# Antibody design against a heme-binding protein

The target is a heme-binding protein from Marinobacter nauticus.

Target sequence: MQLVQAAVAKAEALDLKIAVSLASPSGEVVAFVKMHGALLVSVEMSEIKARSAAGLGIDAEVTEKMLDSFPLRVRDGLLRTKSVCLVRGGLPIFYKGALVGGMGVSGGTEEQDLECARESLCSVPDFSTRPI

Starting antibody Fv, each chain numbered sequentially: VH: DVQLQESGPSLVKPSQTLSLTCSVTGDSVTSGYSSWIRKFPGNRLEYMGYVYRNFYIDYNPSLKSRISITRDTSKNQYYLDLNSVTTEDTATYYCANKGFRYWGQGTLVTVSA VL: DIVLTQSPATLSVTPGNSVSLSCRASQSISRELHWYQQKSHESPRLLIKYASHRLSGIPSRFRGRGRGTRFRLSINSVETEDFGMYFCQQDYSEPFTFGGGTKLEIK

Folding the sequences together gives this model.
């Protein structure tokens, strides 16, 4: 899939070993790649990031702002699930303006992971990180 | 195909609330960002805010204390309320859906005594 | 807030000539920069998303490029229908912001 290839290509340009997961809006992982040498924890984190972005249709920064407006007990309750992630590196996937899933990248710093995901979604026609 | 149409008063007095409606056809108001943008005299565009799904709202910090964006999914409409207007709020107001891909035709709102 | 600075403010051109419009961001916005055209008495029209991706139906004489903080929109062989305002807009982070615009006018 072009999205996964673009994310891996960016990781190679940054000299990173990443795991990339694509999740459907229902939370199912529909594509996964682990670069040789990527850490085991990156596999799980890529899935969690992808699932959070797919389910909410927003990135971790927006998710954090949303949760900061909730009572602390509600925030804590949601964060104890495996469906909400505040670690950056996950982006929602929109195709022609419709939410079709989420991408999660793990293996570098939060900024590097996010850069890989952004490069993928911004470089492939008709895909976007926002509903446009 | 997606069409948006703004409606509401063209003249509002200072200190009153400016209220506008965006009617959407050809797509759901819940399918993307339901946004408002305004264009001042002099061709300056300002993002006002958006509502996304049922749980997230973003307002431009410059308007945060005065702006409200709400939706009625049964009518496929969304609304702008801007409180305590001044003459500096005179602008053409646009609604936009799917981010800023589809725009309404715009409605000029003049704020004057 | 991310500030987008467009230059020049006005660009006078004879039809048939080529032009380039600049948009500079106050911080890196990756490729999350979009270009709009607004003709008199019309709503803005999205031309290019993500710095370089022309929308369907946009003539090939419009070309965008850039990443990070510096972006350009080129129009090769300007036609009379191209005159109007051009805006850049970022959606890298909220609040979304627009550049001040470049007016493209007949010389």
């Amino acid at each position: 899939m072009q999205l996964v290839q673009a994310a891996v290509a960016k990781a190679e340009a940054l000299d990173l070993k990443i795991a990339v997961s694509l999740a459907s809006p229902s939370g199912e992982v529909v594509a996964f790649v682990k670069m040789h040498g990527a850490l085991l924890v990156s596999v799980e984190m890529s899935e969690i990031k992808a699932r959070s972005a797919a389910g909410l249709g927003i990135d971790a920064e927006v998710t954090e702002k949303m949760l900061d407006s909730f009572p602390l007990r509600v925030r804590d309750g949601l964060l104890r699930t495996k469906s909400v992630c505040l670690v950056r590196g996950g982006l929602p996937i929109f195709y022609k303006g419709a939410l079709v899933g989420g991408m999660g990248v793990s293996g570098g710093t939060e900024e590097q992971d996010l850069e890989c995901a952004r490069e993928s979604l911004c470089s492939v026609p008709d895909f976007s990180t926002r509903p446009i | 195909d997606v069409q948006l149409q703004e409606s509401g008063p063209s003249l509002v007095k200072p200190s009153q609330t400016l209220s506008l409606t965006c009617s959407v056809t050809g797509d759901s108001v819940t399918s993307g960002y339901s946004s408002w943008i305004r264009k001042f005299p002099g061709n300056r565009l300002e993002y006002m805010g958006y509502v996304y799904r049922n749980f997230y709202i973003d307002y431009n910090p410059s308007l945060k204390s005065r702006i409200s964006i709400t939706r009625d999914t049964s009518k496929n409409q969304y609304y702008l309320d801007l409180n305590s207007v001044t003459t500096e709020d005179t602008a053409t107001y646009y609604c936009a859906n799917k981010g800023f891909r589809y725009w309404g035709q715009g409605t000029l709102v003049t704020v004057s005594a | 807030d991310i500030v987008l600075t467009q230059s020049p403010a006005t660009l006078s051109v004879t039809p048939g000539n080529s032009v380039s419009l600049s948009c500079r961001a106050s911080q890196s916005i990756s490729r999350e920069l979009h270009w709009y055209q607004q003709k008199s008495h019309e709503s803005p029209r999205l031309l290019i998303k993500y710095a370089s991706h022309r929308l369907s139906g946009i003539p090939s004489r419009f070309r965008g490029r850039g990443r990070g903080t510096r972006f350009r929109l080129s129009i090769n062989s300007v036609e009379t229908e191209d005159f109007g305002m051009y805006f850049c807009q970022q959606d890298y982070s909220e609040p979304f912001t627009f550049g001040g615009g470049t007016k493209l006018e007949i010389k």

All structures and outcomes here come from a structural model and, though plausible, have not been checked by experiment.

## CDR-H2 and the target's C-terminal tail

The first mutant has alanine in place of heavy-chain Ser31 and serine in place of heavy-chain Phe55. It draws about level in the prediction, so the starting design remains the incumbent. Position 31 only grazes the target either way. Ser55 gives up the ring's contacts with target Leu56 and Met66, and the contacts do not explain why this costs so little.

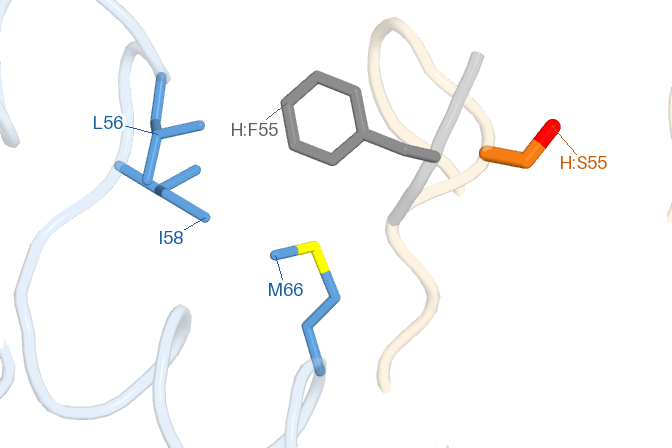
Serine in place of heavy-chain Phe55 near target Leu56, Ile58 and Met66, with the old side chain gray, the new orange and the target blue. The close-ups each come from a single predicted structure, whose polar contacts are dashed; a bond that most other predictions lack is treated as absent in the text.

Lysine in place of heavy-chain Phe100, with arginine in place of light-chain Asp91, brings a large predicted loss. The model cannot place this antibody reliably. Asp91 lies against target Arg130, so arginine there may be repelled. Phe100 has no steady target contact but could support the antibody's own fold.

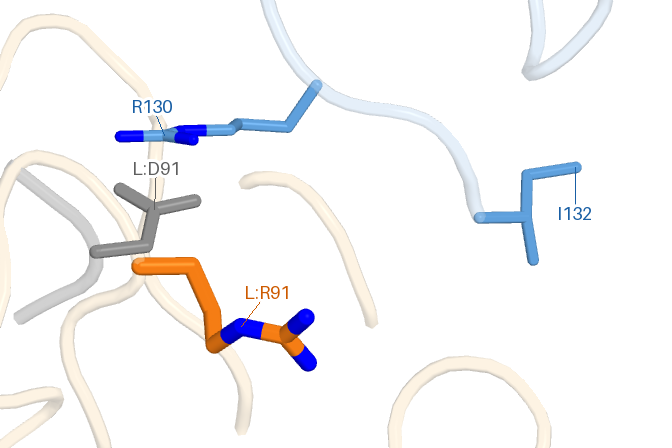
Arginine in place of light-chain Asp91, with target Arg130 and Ile132.

The next mutant has arginine in place of heavy-chain Lys98, phenylalanine in place of heavy-chain Gly99, histidine in place of light-chain Tyr50 and glycine in place of light-chain Asp91. It comes out ahead in the prediction and becomes the incumbent. Phe99 trades a backbone hydrogen bond to target Pro131 for packing against target Arg130 and Ile132. His50 hydrogen-bonds to target Ser128, Gly91 keeps the backbone bond to Arg130, and Arg98 makes only glancing contact. Better coverage of the tail may help, though no substitution is isolated.

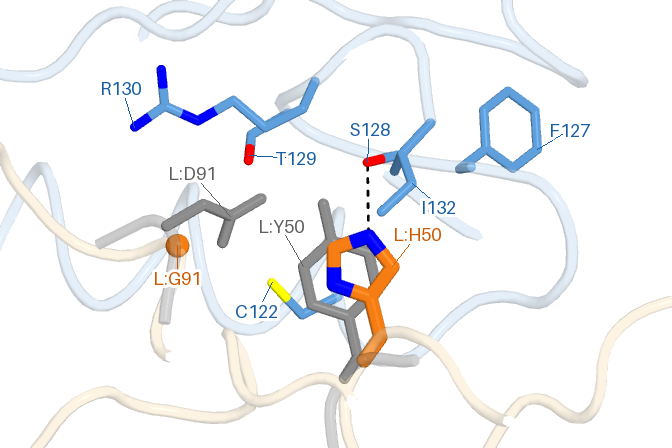
Histidine in place of light-chain Tyr50 and glycine in place of light-chain Asp91, with target Cys122 and Phe127 through Arg130.

Asparagine in place of heavy-chain Tyr52 comes with three light-chain substitutions: tyrosine in place of Glu32, valine in place of His50 and phenylalanine in place of Glu94. The mutant falls far behind in the prediction, with no dependable docking. Likely costs include Glu32's salt bridge to target Arg118, His50's bond to target Ser128 and Tyr52's packing against target Gly57 and Ile58.

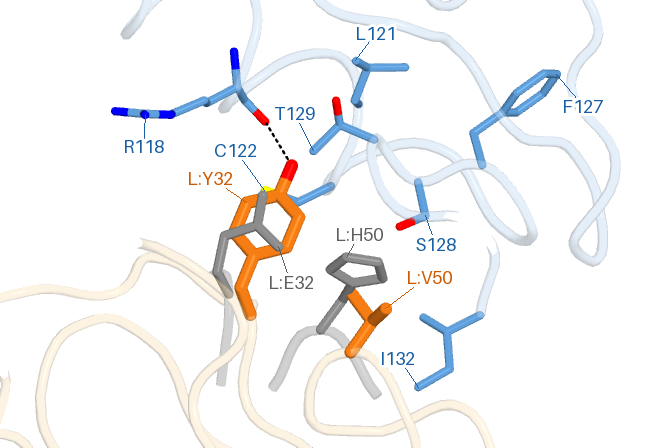
Tyrosine in place of light-chain Glu32 and valine in place of light-chain His50, with target Arg118, Cys122, Ser128 and Thr129.

Proline in place of light-chain Lys49 and threonine in place of light-chain Gly91 give a predicted loss. Lys49, a framework residue, lies against target Ile132 and bonds to its backbone, whereas proline cannot donate a hydrogen bond and scarcely reaches it. Thr91 preserves the backbone bond to target Arg130.

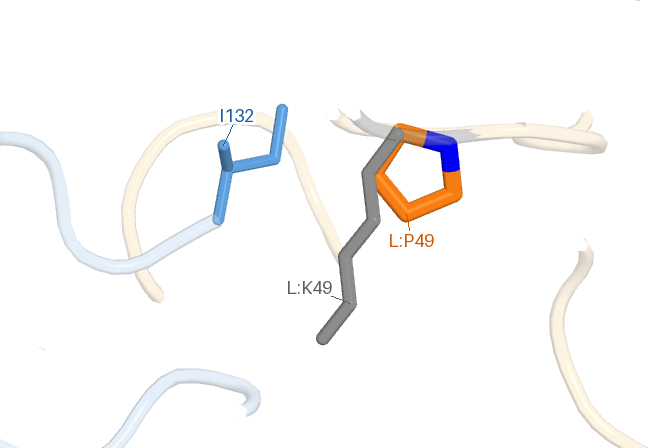
Proline in place of light-chain Lys49 beside target Ile132, with the old binder laid onto the new pose.

## CDR-L1, CDR-H1 and their neighbors

Phenylalanine in place of heavy-chain Tyr33, glutamine in place of light-chain Ser30 and phenylalanine in place of light-chain His34 yield a predicted gain, and all are carried forward. Gln30 reaches farther than serine, hydrogen-bonding to target Arg118 and the backbone of target Glu115, which may contribute. Phe33 loses its hold on target Arg130 but stays against target Pro131. Phe34, like histidine, rests on target Ile132.

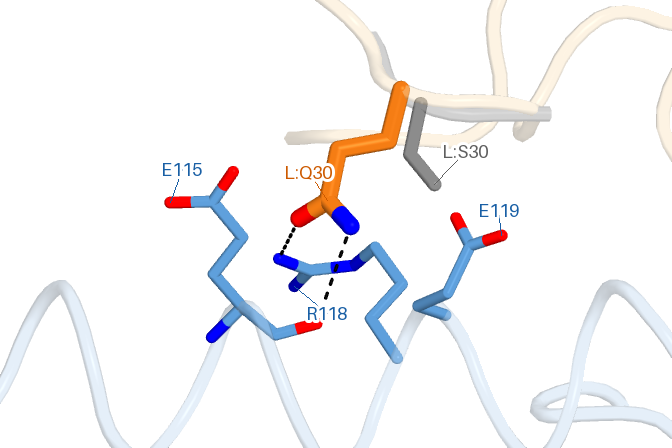
Glutamine in place of light-chain Ser30, with target Glu115, Arg118 and Glu119.

With valine in place of heavy-chain Phe33 and alanine in place of heavy-chain Arg98, the predicted loss is large. Valine still meets target Pro131. The likelier cause is position 98: in the incumbent, arginine bonds to the backbone of target Lys96 and Ile132, which alanine's methyl group cannot do.

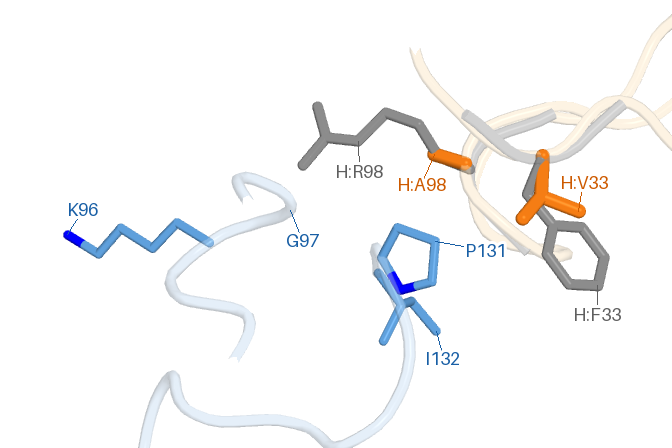
Alanine in place of heavy-chain Arg98 and valine in place of heavy-chain Phe33, with target Lys96, Gly97, Pro131 and Ile132.

## CDR-H2 and the target's Leu56 to Met66 patch

Tryptophan in place of heavy-chain Ser34 and phenylalanine in place of heavy-chain Tyr52 put the mutant ahead in the prediction, making it the incumbent. Phe52 loses a hydrogen bond to target Gly57, keeps its packing there and on target Ile58, and adds target Phe94. Heavy-chain Arg53 gains bonds to the backbone of target Gly55 and Leu56. Shedding the hydroxyl may seat the loop better on this nonpolar patch. Trp34 has no steady target contact, so any effect is probably indirect.

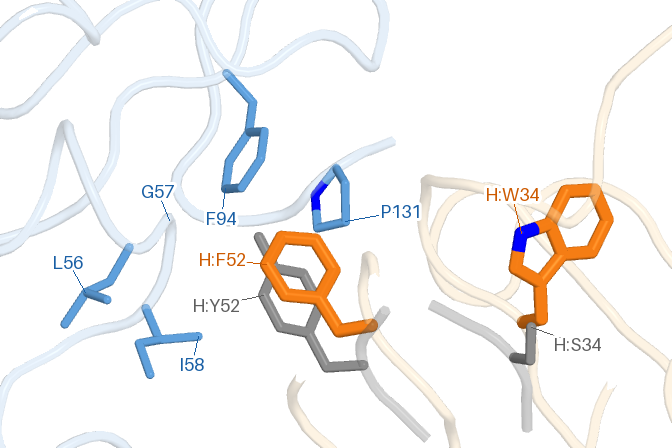
Phenylalanine in place of heavy-chain Tyr52 and tryptophan in place of heavy-chain Ser34, with target Leu56, Gly57, Ile58 and Phe94.

Tryptophan in place of heavy-chain Phe55 and lysine in place of heavy-chain Tyr56 produce a large predicted loss. Trp55 no longer reaches target Ile58, Lys56 loses target Met66, and both backbone bonds from heavy-chain Arg53 disappear. Extra bulk and charge may unseat the loop.

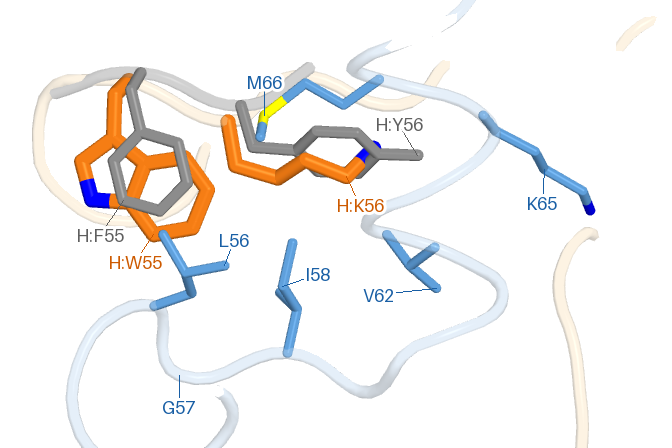
Tryptophan in place of heavy-chain Phe55 and lysine in place of heavy-chain Tyr56, with target Leu56, Ile58, Val62 and Met66.

A mutant with leucine in place of heavy-chain Phe52, isoleucine in place of light-chain Phe34 and glutamine in place of light-chain Gly91 comes out behind in the prediction. Leu52 keeps target Ile58 but loses target Gly57 and Phe94, while Ile34 only brushes target Ile132. Gln91 retains the backbone bond to target Arg130. Branched side chains seem to cover these surfaces less well than rings.

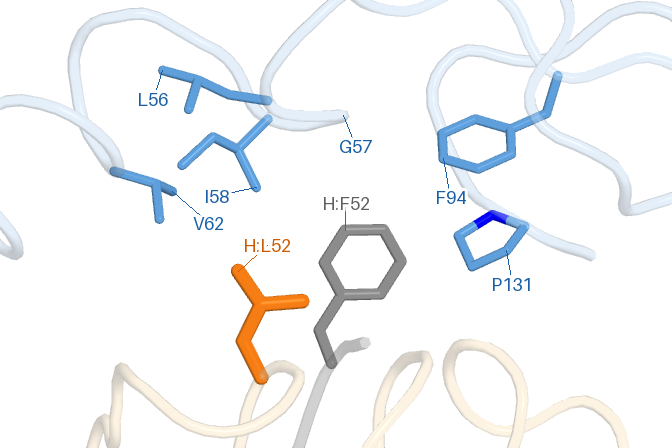
Leucine in place of heavy-chain Phe52, with target Gly57, Ile58 and Phe94.

## CDR-H3 and the light-chain rim

The next mutant has phenylalanine in place of Tyr56, lysine in place of Arg98 and histidine in place of Arg101 on the heavy chain, plus glycine in place of light-chain Glu32. It lands far behind in the prediction, its placement uncertain. Both arginines contact target Ile132 in the incumbent, and glycine cannot reproduce Glu32's salt bridge to target Arg118, so several anchors may weaken together.

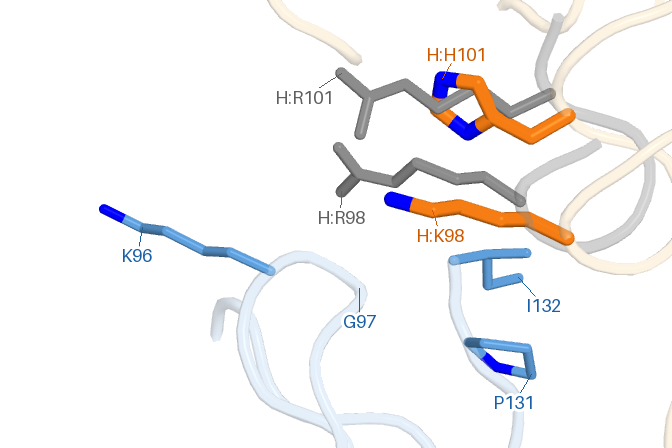
Lysine in place of heavy-chain Arg98 and histidine in place of heavy-chain Arg101, with target Lys96, Pro131 and Ile132.

Asparagine in place of heavy-chain Arg53, tyrosine in place of heavy-chain Arg98 and serine in place of light-chain Gln30 lead to a large predicted loss. Asn53 and Ser30 barely reach the target, and Tyr98 merely leans on target Gly97. All three positions lose their hydrogen bonds to target backbone, suggesting that long, flexible donors matter.

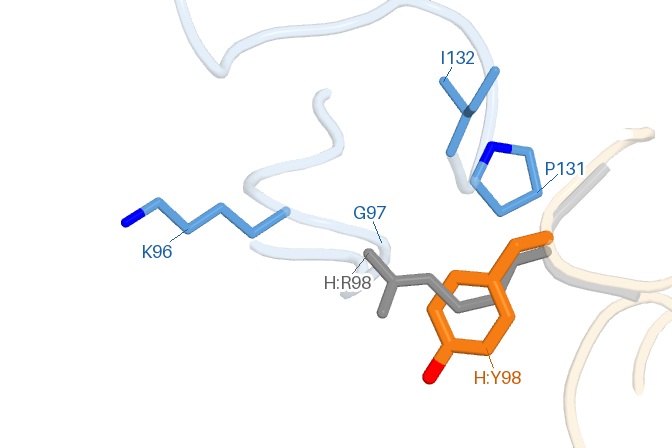
Tyrosine in place of heavy-chain Arg98, with target Lys96, Gly97 and Ile132.

Tryptophan in place of heavy-chain Tyr56 and arginine in place of heavy-chain Phe99 accompany tyrosine in place of light-chain Arg31 and valine in place of light-chain Tyr92. The predicted loss is large, and no reliable complex emerges. Arg99 would bring positive charge beside target Arg130, while Val92 removes a ring from target Arg118. Either could contribute.

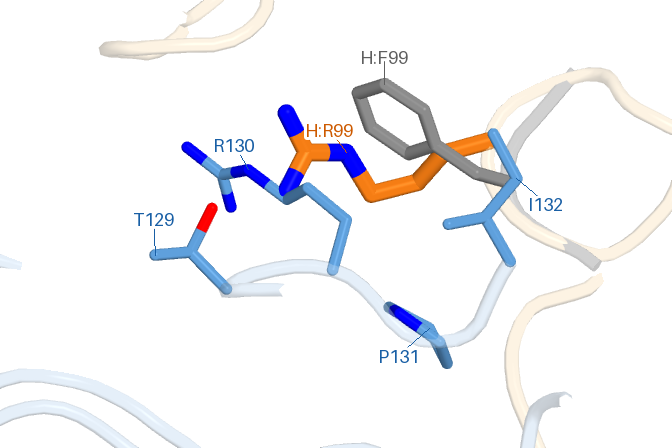
Arginine in place of heavy-chain Phe99 near target Arg130 and Ile132, with the mutant laid onto the earlier design's pose.

## The aromatic residues of CDR-H2

Glutamate in place of heavy-chain Phe52, phenylalanine in place of heavy-chain Tyr56 and threonine in place of light-chain Ser93 leave the mutant far behind in the prediction. Its docking is unresolved. A carboxylate facing target Ile58 and Phe94 would probably be costly to bury, although the other substitutions cannot be excluded.

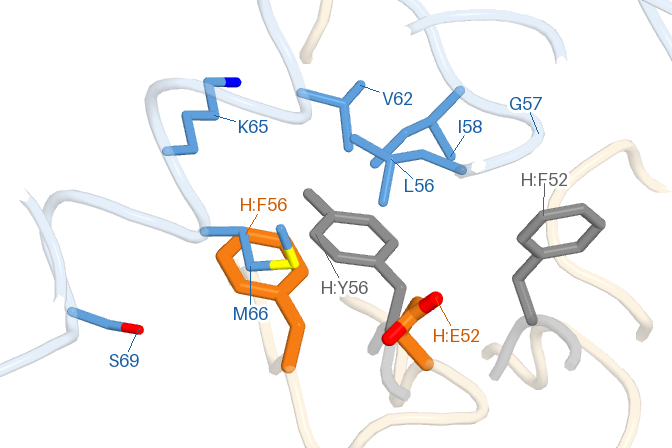
Phenylalanine in place of heavy-chain Tyr56 and glutamate in place of heavy-chain Phe52, with target Ile58, Val62 and Met66.

Leucine in place of heavy-chain Phe52, aspartate in place of light-chain Glu94 and tyrosine in place of light-chain Phe96 amount to a predicted loss. Asp94 gains a salt bridge to target Lys65, and Tyr96 a hydrogen bond to target Arg130. These apparently cannot compensate for Leu52 hardly meeting target Ile58 and heavy-chain Arg53 losing its backbone bonds.

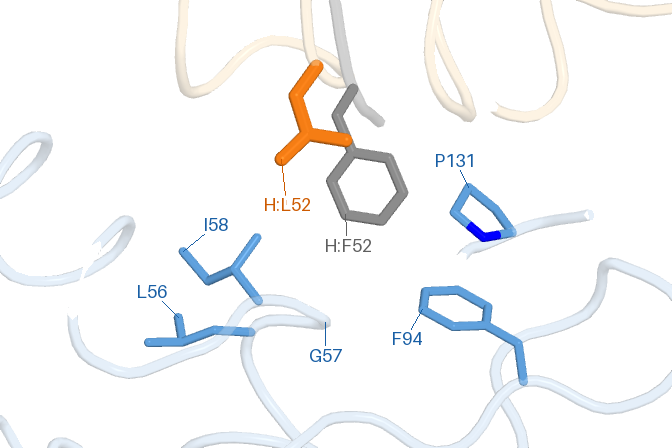
Leucine in place of heavy-chain Phe52, with target Leu56, Gly57, Ile58 and Phe94.

Three reversions, tyrosine in place of heavy-chain Phe52, glycine in place of heavy-chain Phe99 and serine in place of light-chain Gln30, cause a large predicted loss. Tyr52 shifts to target Leu56 and Met66, Gly99 leaves the tail almost untouched, and Ser30 loses the bonds to target Glu115 and Arg118. This supports the three incumbent residues as a group.

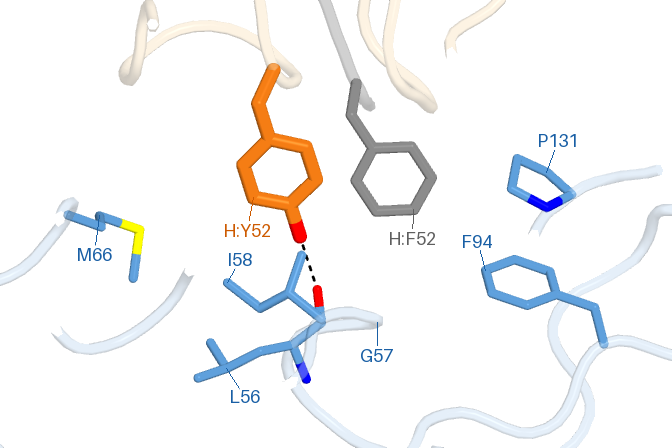
Tyrosine in place of heavy-chain Phe52, with target Leu56, Ile58, Met66 and Phe94.

With tyrosine in place of heavy-chain Phe55, histidine in place of heavy-chain Tyr56 and phenylalanine in place of light-chain His53, the mutant comes out behind in the prediction. His56 keeps tyrosine's contacts. Tyr55 bonds to the backbone of target Leu56 but leaves target Ile58 and Met66, and heavy-chain Arg53 loses its bonds. Phe53 adds packing against target Ser123 but forfeits a bond to target Cys122.

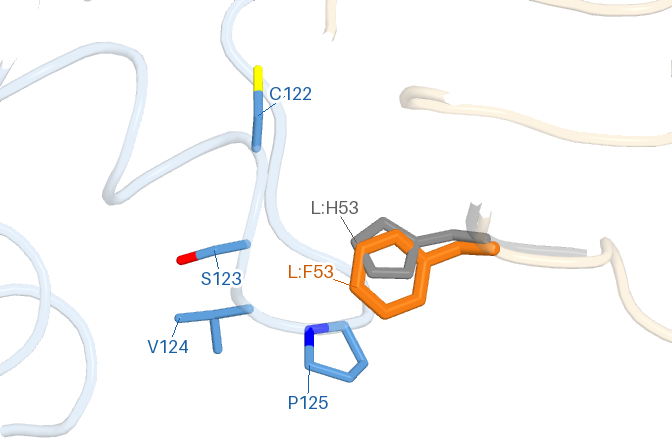
Phenylalanine in place of light-chain His53, with target Cys122, Ser123 and Pro125.

## The whole interface

The best design is the incumbent that introduces heavy-chain Trp34 and Phe52. It comes out far ahead of the start in the prediction, with a confidently modelled interface.

Final sequence: VH: DVQLQESGPSLVKPSQTLSLTCSVTGDSVTSGFWSWIRKFPGNRLEYMGYVFRNFYIDYNPSLKSRISITRDTSKNQYYLDLNSVTTEDTATYYCANRFFRYWGQGTLVTVSA VL: DIVLTQSPATLSVTPGNSVSLSCRASQSIQRELFWYQQKSHESPRLLIKHASHRLSGIPSRFRGRGRGTRFRLSINSVETEDFGMYFCQQGYSEPFTFGGGTKLEIK

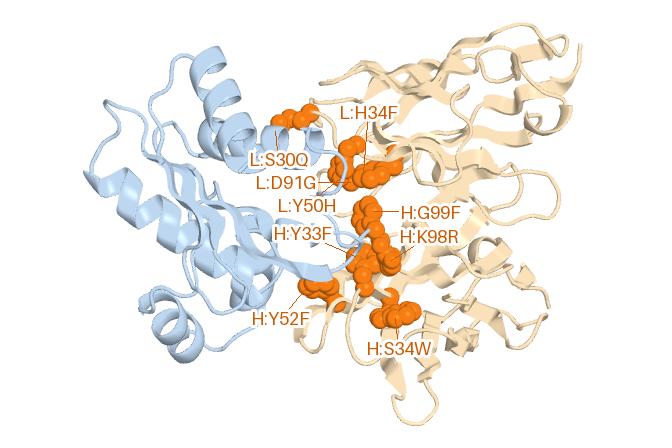
The final complex, with the target pale blue, the binder pale orange and side chains that differ from the start as orange spheres.

Substitutions always come in groups here, so preferences at single positions are inferences. On the target's Leu56 to Met66 patch, the predictions favor heavy-chain aromatics, particularly Phe52 and Tyr56, with Arg53 bonding to the backbone. Phe55 fits there too, although serine is tolerated early on.

Around target Arg130 to Ile132, they favor rings at heavy-chain 33 and 99 and light-chain 34, long donors at heavy-chain Arg98 and light-chain Lys49, and a small light-chain Gly91. Near target Glu115 to Thr129, they favor polar light-chain partners: Gln30, Glu32 and His50.

The predictions argue against new positive charge beside target Arg130, charged or smaller side chains at heavy-chain 52, and substitutions that sacrifice hydrogen bonds to the target's backbone without improving packing.